# Shaping a minibinder against a GIY-YIG nuclease family protein

The surface this binder covers combines aromatic and aliphatic side chains from the target's helix and strands with loops bearing charges and exposed backbone. The target is a GIY-YIG nuclease family protein from Oscillatoriophycideae, and the 81-residue minibinder meets it with two helices.

Target sequence: MDNYQRPESLSIQEILGKPLEALGWSSLFQFHPREIDRMPDSLRGVYLIRYRDDPKKLKPFSMLYVGRADRCLKSSLTNQYLGKDNESLPIFVEANPSGVYFQYLCCDDCRQVEAYLIVALDYPLCN

Starting binder: SKIDEVMDVMDRAKARAKAMVRRELERRGSSEAEIARAERELFRAANKYLIDVLRRHLAGAPLDDDAVIERVLELAREVLA

Co-folded model of the target and the binder:
Amino acid sequence: MDNYQRPESLSIQEILGKPLEALGWSSLFQFHPREIDRMPDSLRGVYLIRYRDDPKKLKPFSMLYVGRADRCLKSSLTNQYLGKDNESLPIFVEANPSGVYFQYLCCDDCRQVEAYLIVALDYPLCN
Amino acid sequence: SKIDEVMDVMDRAKARAKAMVRRELERRGSSEAEIARAERELFRAANKYLIDVLRRHLAGAPLDDDAVIERVLELAREVLA
């Protein structure tokens, strides 16, 4: 019986030791308040905003943005959706909202993980 | 879609520019840290241009693939200067 439940929050060391696809990213959700509002309130970590025009196409998702939430992923994603933190991301949300998605990764070293991912993902378009 | 058209050109332009920057800096004996810094500078500059291309194309301007690629390669050369 576990007395602790680690909330699947990774350290930077655990992240650097694994391929990006093996890090335990959340499911992919549409980038929309209905999905964001269903998130637990206390999660901290990093998130990706991704784009694909037609889910039936075999084309890979494009990476639009990497962000972090030092306190609350839900609040940070909400602010991004409202266009408060970035001038470029609203272009996609306004032009094709159904093609914009997010996923998140719980981690403790959010700033370091965010910086690492920006480099590993070749500086996403909206960063 | 118009977004996909621009994104396809962007992917090609960035891949070519990144390869140009890495190849040249490796030839100069640059460290991985120096290469990463240069790639970050390249992508930051290229992304500002490419967002403007996207904005204009969504507003009705034609997309000239070759001109976009050439401009991003020019930005790569400026980073290398």

All structures and binding effects here are computed and would need testing by experiment. Each step makes replacements in the binder and compares the variant with the baseline, the best design so far. Replacements carry forward only where stated.

## Step 1

What do Asp4 to Val, Leu50 to Ile and Leu54 to Pro do?

Result: Predicted affinity falls sharply. Val4 in helix 1 loses the aspartate's salt bridges to target Lys57 and Lys59. Pro54 still meets target Ile91 and Phe92, but binder positions 47, 50 and 51 lose touch with target Leu125, perhaps because proline distorts helix 2.

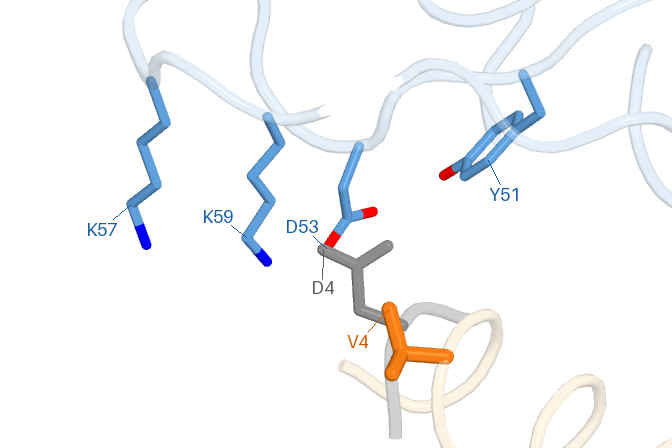
Asp4 to Val, with the old side chain gray, the new one orange, and target residues including Asp53, Lys57 and Lys59 blue. Throughout, dashed lines are the polar contacts of just the one model drawn; the text counts only contacts that most of the models share.

## Step 2

How do Ile3 to Tyr, Met7 to Ile and Lys18 to Ala, all in helix 1, fare?

Result: The set is predicted to be strongly deleterious. Tyr3 adds a hydrogen bond to target Ser62, but Ile7 loses methionine's contact with target Phe92, and Ala18 gives up the salt bridge to target Asp122. These losses may outweigh the gain.

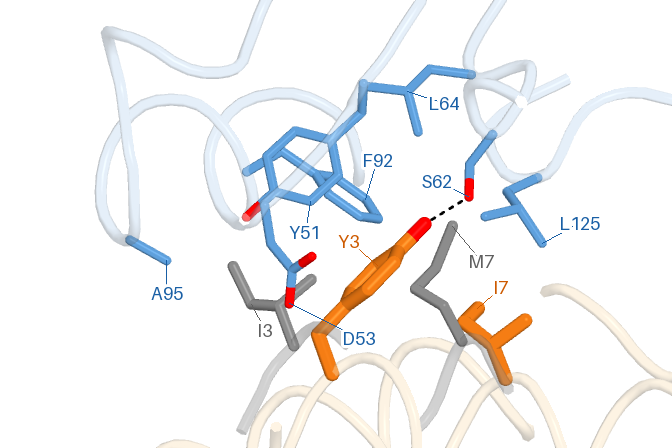
Ile3 to Tyr and Met7 to Ile, near target Tyr51, Ser62, Phe92 and Leu125.

## Step 3

What follows from Asp4 to Glu, Met7 to Tyr and Asn47 to Ile?

Result: Predicted affinity decreases greatly, and the binder cannot be placed reliably. Isoleucine lacks the amide that bonds binder Asn47 to the backbone of target Tyr123, Pro124 and Leu125. That is one plausible cause, and crowding by Tyr7 is another.

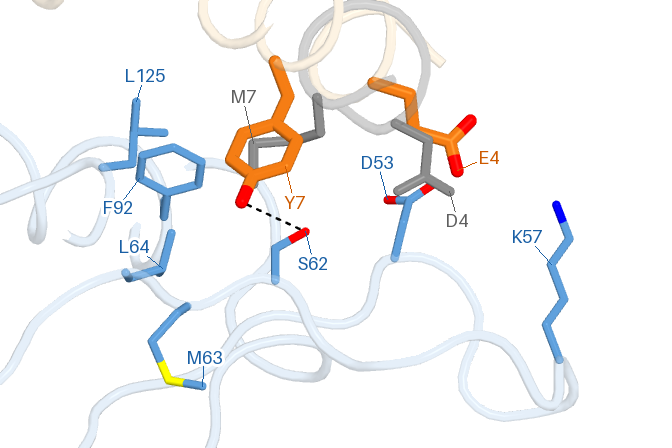
Asp4 to Glu and Met7 to Tyr, near target Asp53, Phe92 and Leu125.

## Step 4

What is the effect of Met7 to Leu, Arg40 to Trp and Arg55 to Ser?

Result: Predicted affinity rises, and all three enter the baseline. Leu7 keeps target Phe92 and trades Leu125 for Tyr51, suggesting that leucine suits this aromatic patch. In helix 2, Trp40 rests against target Tyr123 as arginine did, while Ser55 remains peripheral. No single replacement can be credited.

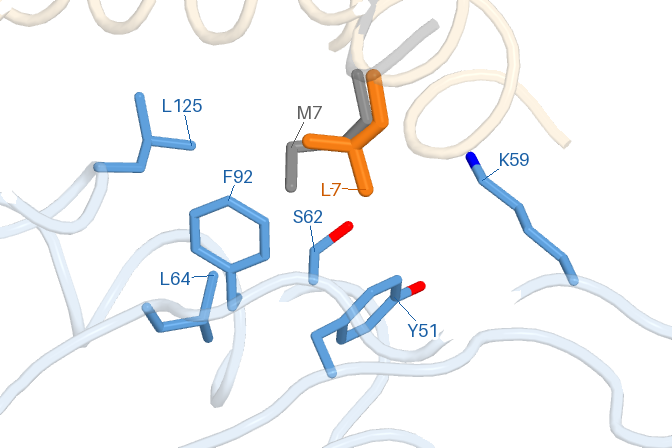
Met7 to Leu, among target Tyr51, Leu64, Phe92 and Leu125.

## Step 5

What happens with Trp40 to Gly and Phe43 to Leu?

Result: The pair is predicted to be beneficial and is carried forward. Gly40 largely lets go of target Tyr123, while Leu43 retains the contacts with target Asp122 and Tyr123. Binder Arg44 gains a hydrogen bond to that tyrosine, possibly because its smaller neighbours leave room.

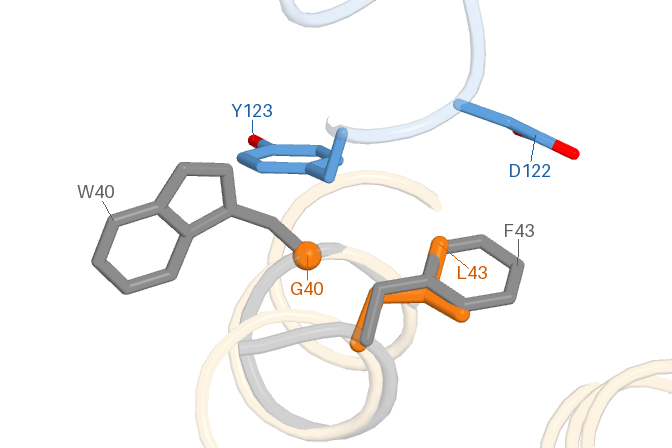
Phe43 to Leu and Trp40 to Gly, beside target Asp122 and Tyr123.

## Step 6

How does the binder respond to Ile3 to Trp and Asn47 to Val?

Result: Predicted affinity falls steeply, with no dependable binding geometry. Tryptophan may be too large for isoleucine's place against target Tyr51 and Phe92, and valine cannot reproduce asparagine's hydrogen bonds to the target backbone.

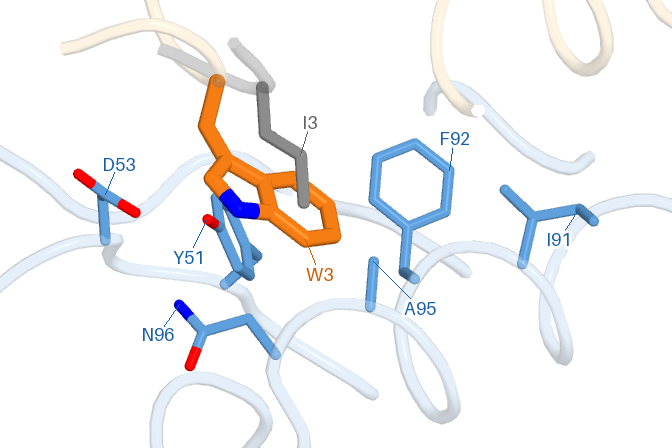
Ile3 to Trp, near target Tyr51, Phe92 and Ala95.

## Step 7

What do Glu39 to Gln, Leu43 to Phe and Leu50 to Gly do in helix 2?

Result: Predicted affinity increases, making this the baseline. Local contacts do not explain why: Gln39 stays off the target, Phe43 has leucine's partners, and position 50 still only grazes target Leu125. Helix 1 may settle differently, since binder Ser1 gains a hydrogen bond to target Asp53, Asp4 a salt bridge to target Lys59, and Leu7 a contact with target Leu64.

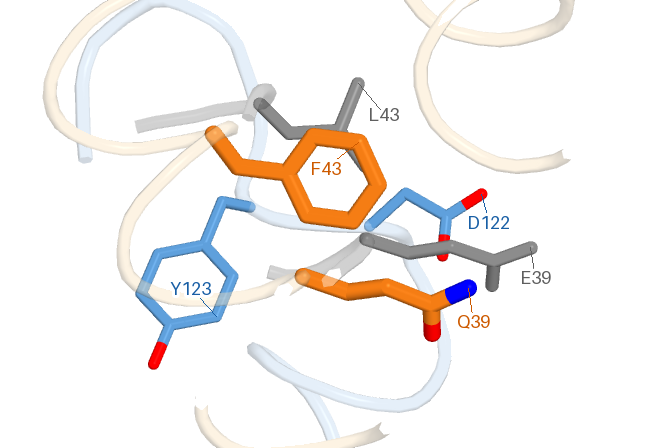
Leu43 to Phe and Glu39 to Gln, with target Asp122 and Tyr123.

## Step 8

What comes of Ile3 to Val, Gly40 to Ala and Ala45 to Lys?

Result: The set is predicted to be neutral. Val3, also branched and hydrophobic, preserves the contacts with target Tyr51 and Phe92. Ala40 reaches target Tyr123 while binder Arg44 loses its hydrogen bond there, and position 45 stays outside the interface.

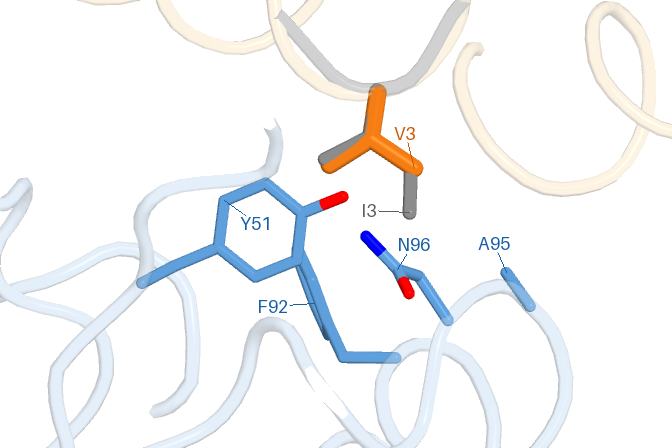
Ile3 to Val, beside target Tyr51 and Phe92.

## Step 9

How do Asp4 to Gln, Asp8 to Asn and Phe43 to Ala compare with the baseline?

Result: Predicted affinity holds roughly steady. Gln4 loses the salt bridge to target Lys59, Asn8 has no lasting partner, and Ala43 keeps target Tyr123 but not Asp122. Removing negative charge near target Asp53 may offset these losses.

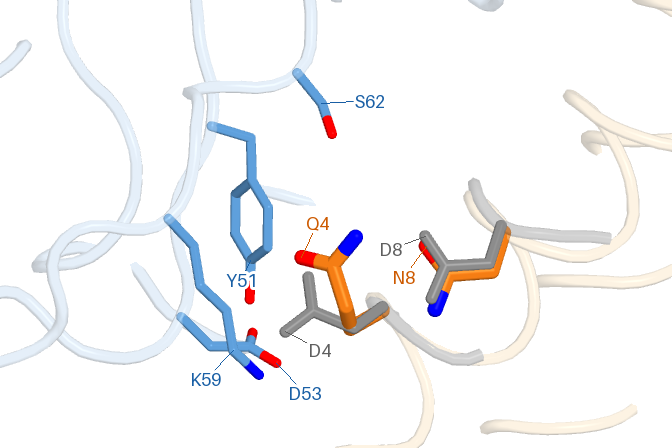
Asp4 to Gln and Asp8 to Asn, near target Asp53 and Lys59.

## Step 10

What is the effect of Asp8 to Trp and Ser55 to Leu?

Result: Together they are predicted to be neutral. Trp8 finds no steady partner, and Leu55 turns serine's faint contact with target Ile91 into a fuller one. Extra hydrophobic bulk at these edges seems to offer little.

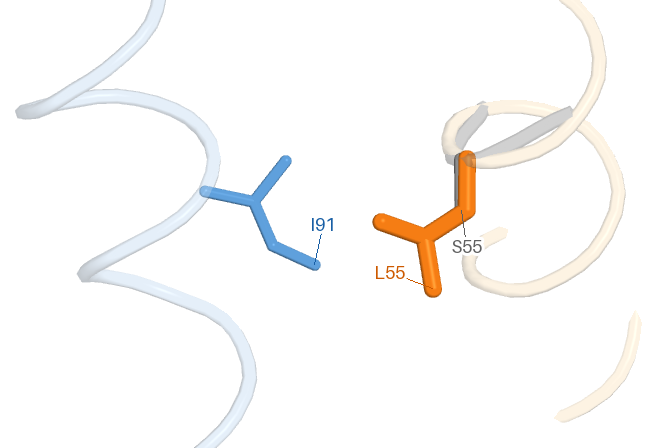
Ser55 to Leu, beside target Ile91.

## Step 11

What happens with Asp4 to Asn, Gly40 to Ala and Phe43 to Leu?

Result: Predicted affinity is essentially unchanged. Asn4 exchanges the salt bridge to target Lys59 for a hydrogen bond to target Asp53. Ala40 and Leu43 both lie against target Tyr123, but binder Lys14 and Arg44 lose hydrogen bonds to that loop, so gains and losses may cancel.

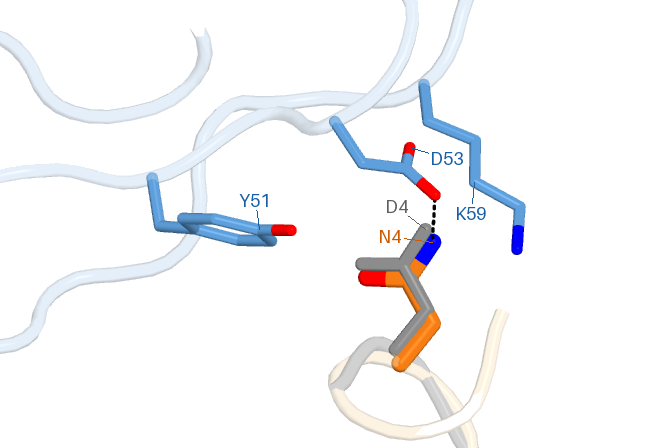
Asp4 to Asn, with target Tyr51, Asp53 and Lys59.

## Step 12

How do Lys18 to His, Arg44 to Tyr and Gly50 to Glu fare?

Result: Predicted affinity decreases. His18 loses the salt bridge to target Asp122, and Tyr44 loses arginine's packing and hydrogen bond with target Tyr123. Glu50 reaches target Leu125 but brings charge to a hydrophobic side chain. Any of these could contribute.

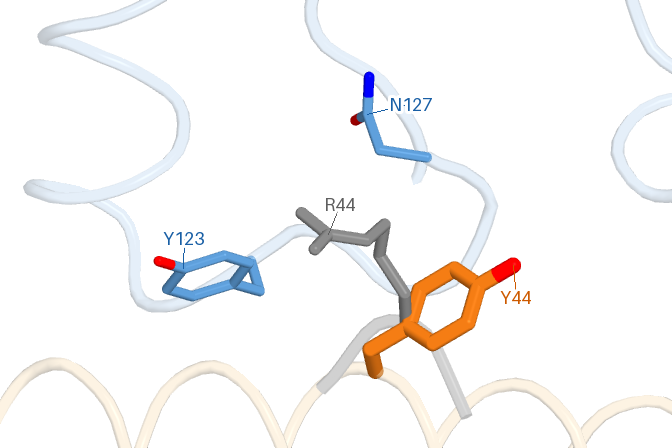
Arg44 to Tyr, near target Tyr123 and Asn127.

## Step 13

What follows from Leu7 to Ile, Lys18 to Asn and Ile51 to Ser?

Result: The combination is predicted to be deleterious. Ile7 trades target Leu64 for Ser62 and Leu125, while Asn18 abandons target Asp122. Ser51 hydrogen-bonds to target Ser88 but loses isoleucine's contact with target Leu125. The lost charge pair and hydrophobic cover are likely costs.

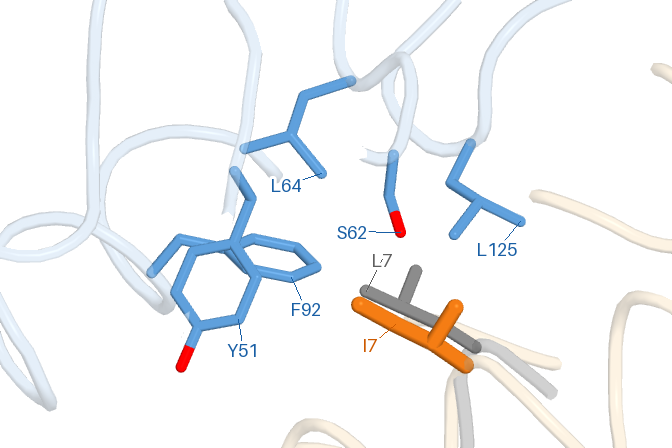
Leu7 to Ile, among target Tyr51, Ser62, Leu64, Phe92 and Leu125.

## Step 14

What do Asp4 to Glu and Leu58 to Ile do?

Result: Predicted affinity stays about level. The longer Glu4 keeps the salt bridge to target Lys59 and bonds to the backbone of target Asp53, though it remains near that residue's like charge. Ile58 only brushes target Ala95, where leucine sat more snugly.

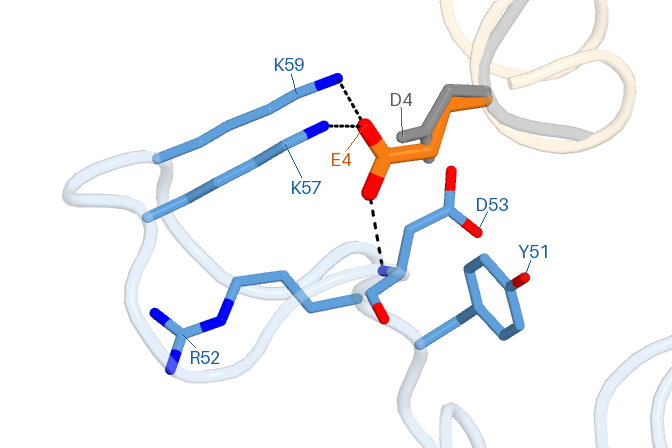
Asp4 to Glu, near target Tyr51, Asp53 and Lys59.

## Step 15

What comes of Gly40 to Met and Ile51 to Glu?

Result: The pair is predicted to be highly deleterious. Glu51 bonds to target Ser88 but leaves Leu125. Met40 meets target Tyr123, and binder Arg44 loses its hydrogen bond there. Since that bond also disappears in neutral steps, charge at the largely hydrophobic site around binder position 51 is the likelier cause.

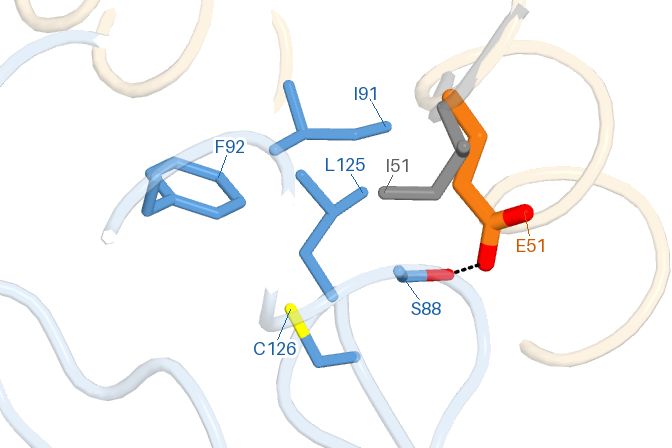
Ile51 to Glu, among target Ser88, Ile91, Phe92 and Leu125.

## Step 16

How does the binder respond to Asn47 to Asp, Ile51 to Lys and Leu54 to Glu?

Result: Predicted affinity falls a long way, and no reliable complex emerges. Asp47 lacks asparagine's side-chain hydrogen-bond donor. Lys51 and Glu54 would place charges where hydrophobic side chains covered target Leu125, Ile91 and Phe92, probably a poor match.

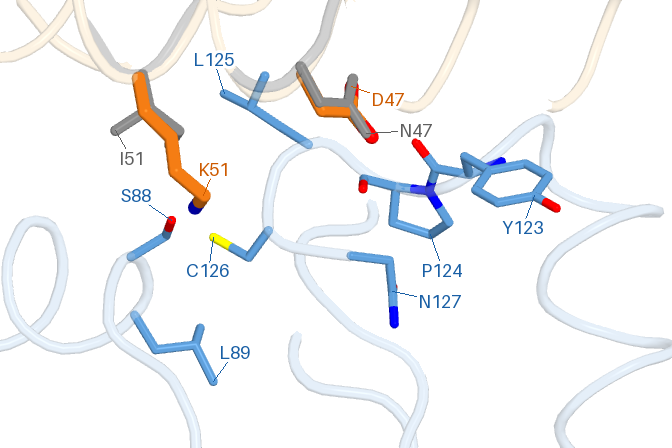
Asn47 to Asp and Ile51 to Lys, laid onto the baseline's pose near target Ser88, Tyr123, Pro124 and Leu125.

## Step 17

What is the effect of Asp4 to Met, Met20 to Glu and Ser55 to Arg?

Result: These replacements are predicted to be neutral overall. Met4 lies against target Tyr51 and Asp53, perhaps compensating for the lost salt bridge. Arg55 covers target Ile91 more fully than serine, and position 20 remains off the interface.

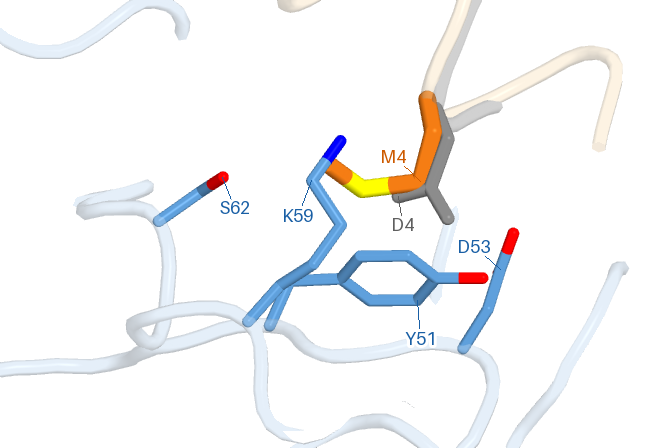
Asp4 to Met, with target Tyr51, Asp53 and Lys59.

## Step 18

What happens with Asp4 to Lys and His57 to Tyr?

Result: Predicted affinity hardly moves. Reversing the charge at binder position 4 removes both attraction to target Lys59 and repulsion from target Asp53, which may balance. Binder position 57 makes no steady contact either way.

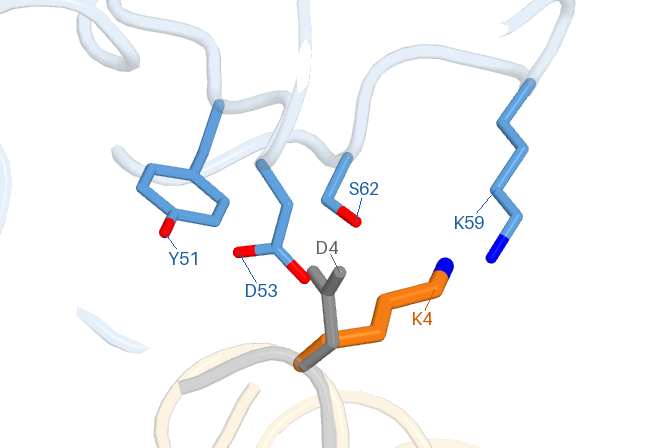
Asp4 to Lys, near target Asp53, Lys59 and Ser62.

## What this target wants

The best design comes from step 7, with predicted affinity far above the start. It carries Met7 to Leu, Glu39 to Gln, Arg40 to Gly, Leu50 to Gly and Arg55 to Ser.

Final binder: SKIDEVLDVMDRAKARAKAMVRRELERRGSSEAEIARAQGELFRAANKYGIDVLSRHLAGAPLDDDAVIERVLELAREVLA

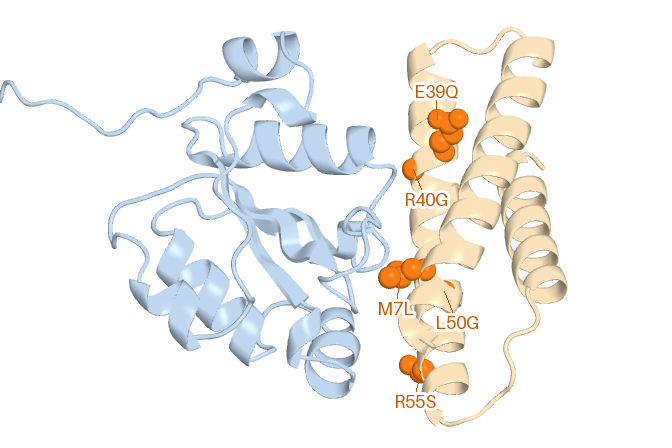
The final complex, with the target pale blue, the binder pale orange and side chains that differ from the start as orange spheres.

The predictions favor medium-sized aliphatic side chains over the target's hydrophobic patch. Binder Ile3 (or valine) and Leu7 cover target Tyr51 and Phe92, while binder Ile51, Leu54 and Leu58 cover target Leu125, Ile91, Phe92 and Ala95. At the target loop from Asp122 to Leu125, they favor binder Asn47 for backbone hydrogen bonds, Lys18 for a salt bridge and Arg44 against the tyrosine. Every variant replacing one of these three has lower predicted affinity, although always alongside other replacements.

Binder positions 4, 8, 43 and 55 appear permissive, and small residues suffice at 40 and 50. The predictions argue against charge at 51 or 54, proline within helix 2 and large aromatics at 3 or 7, with the same caution that none is tested alone.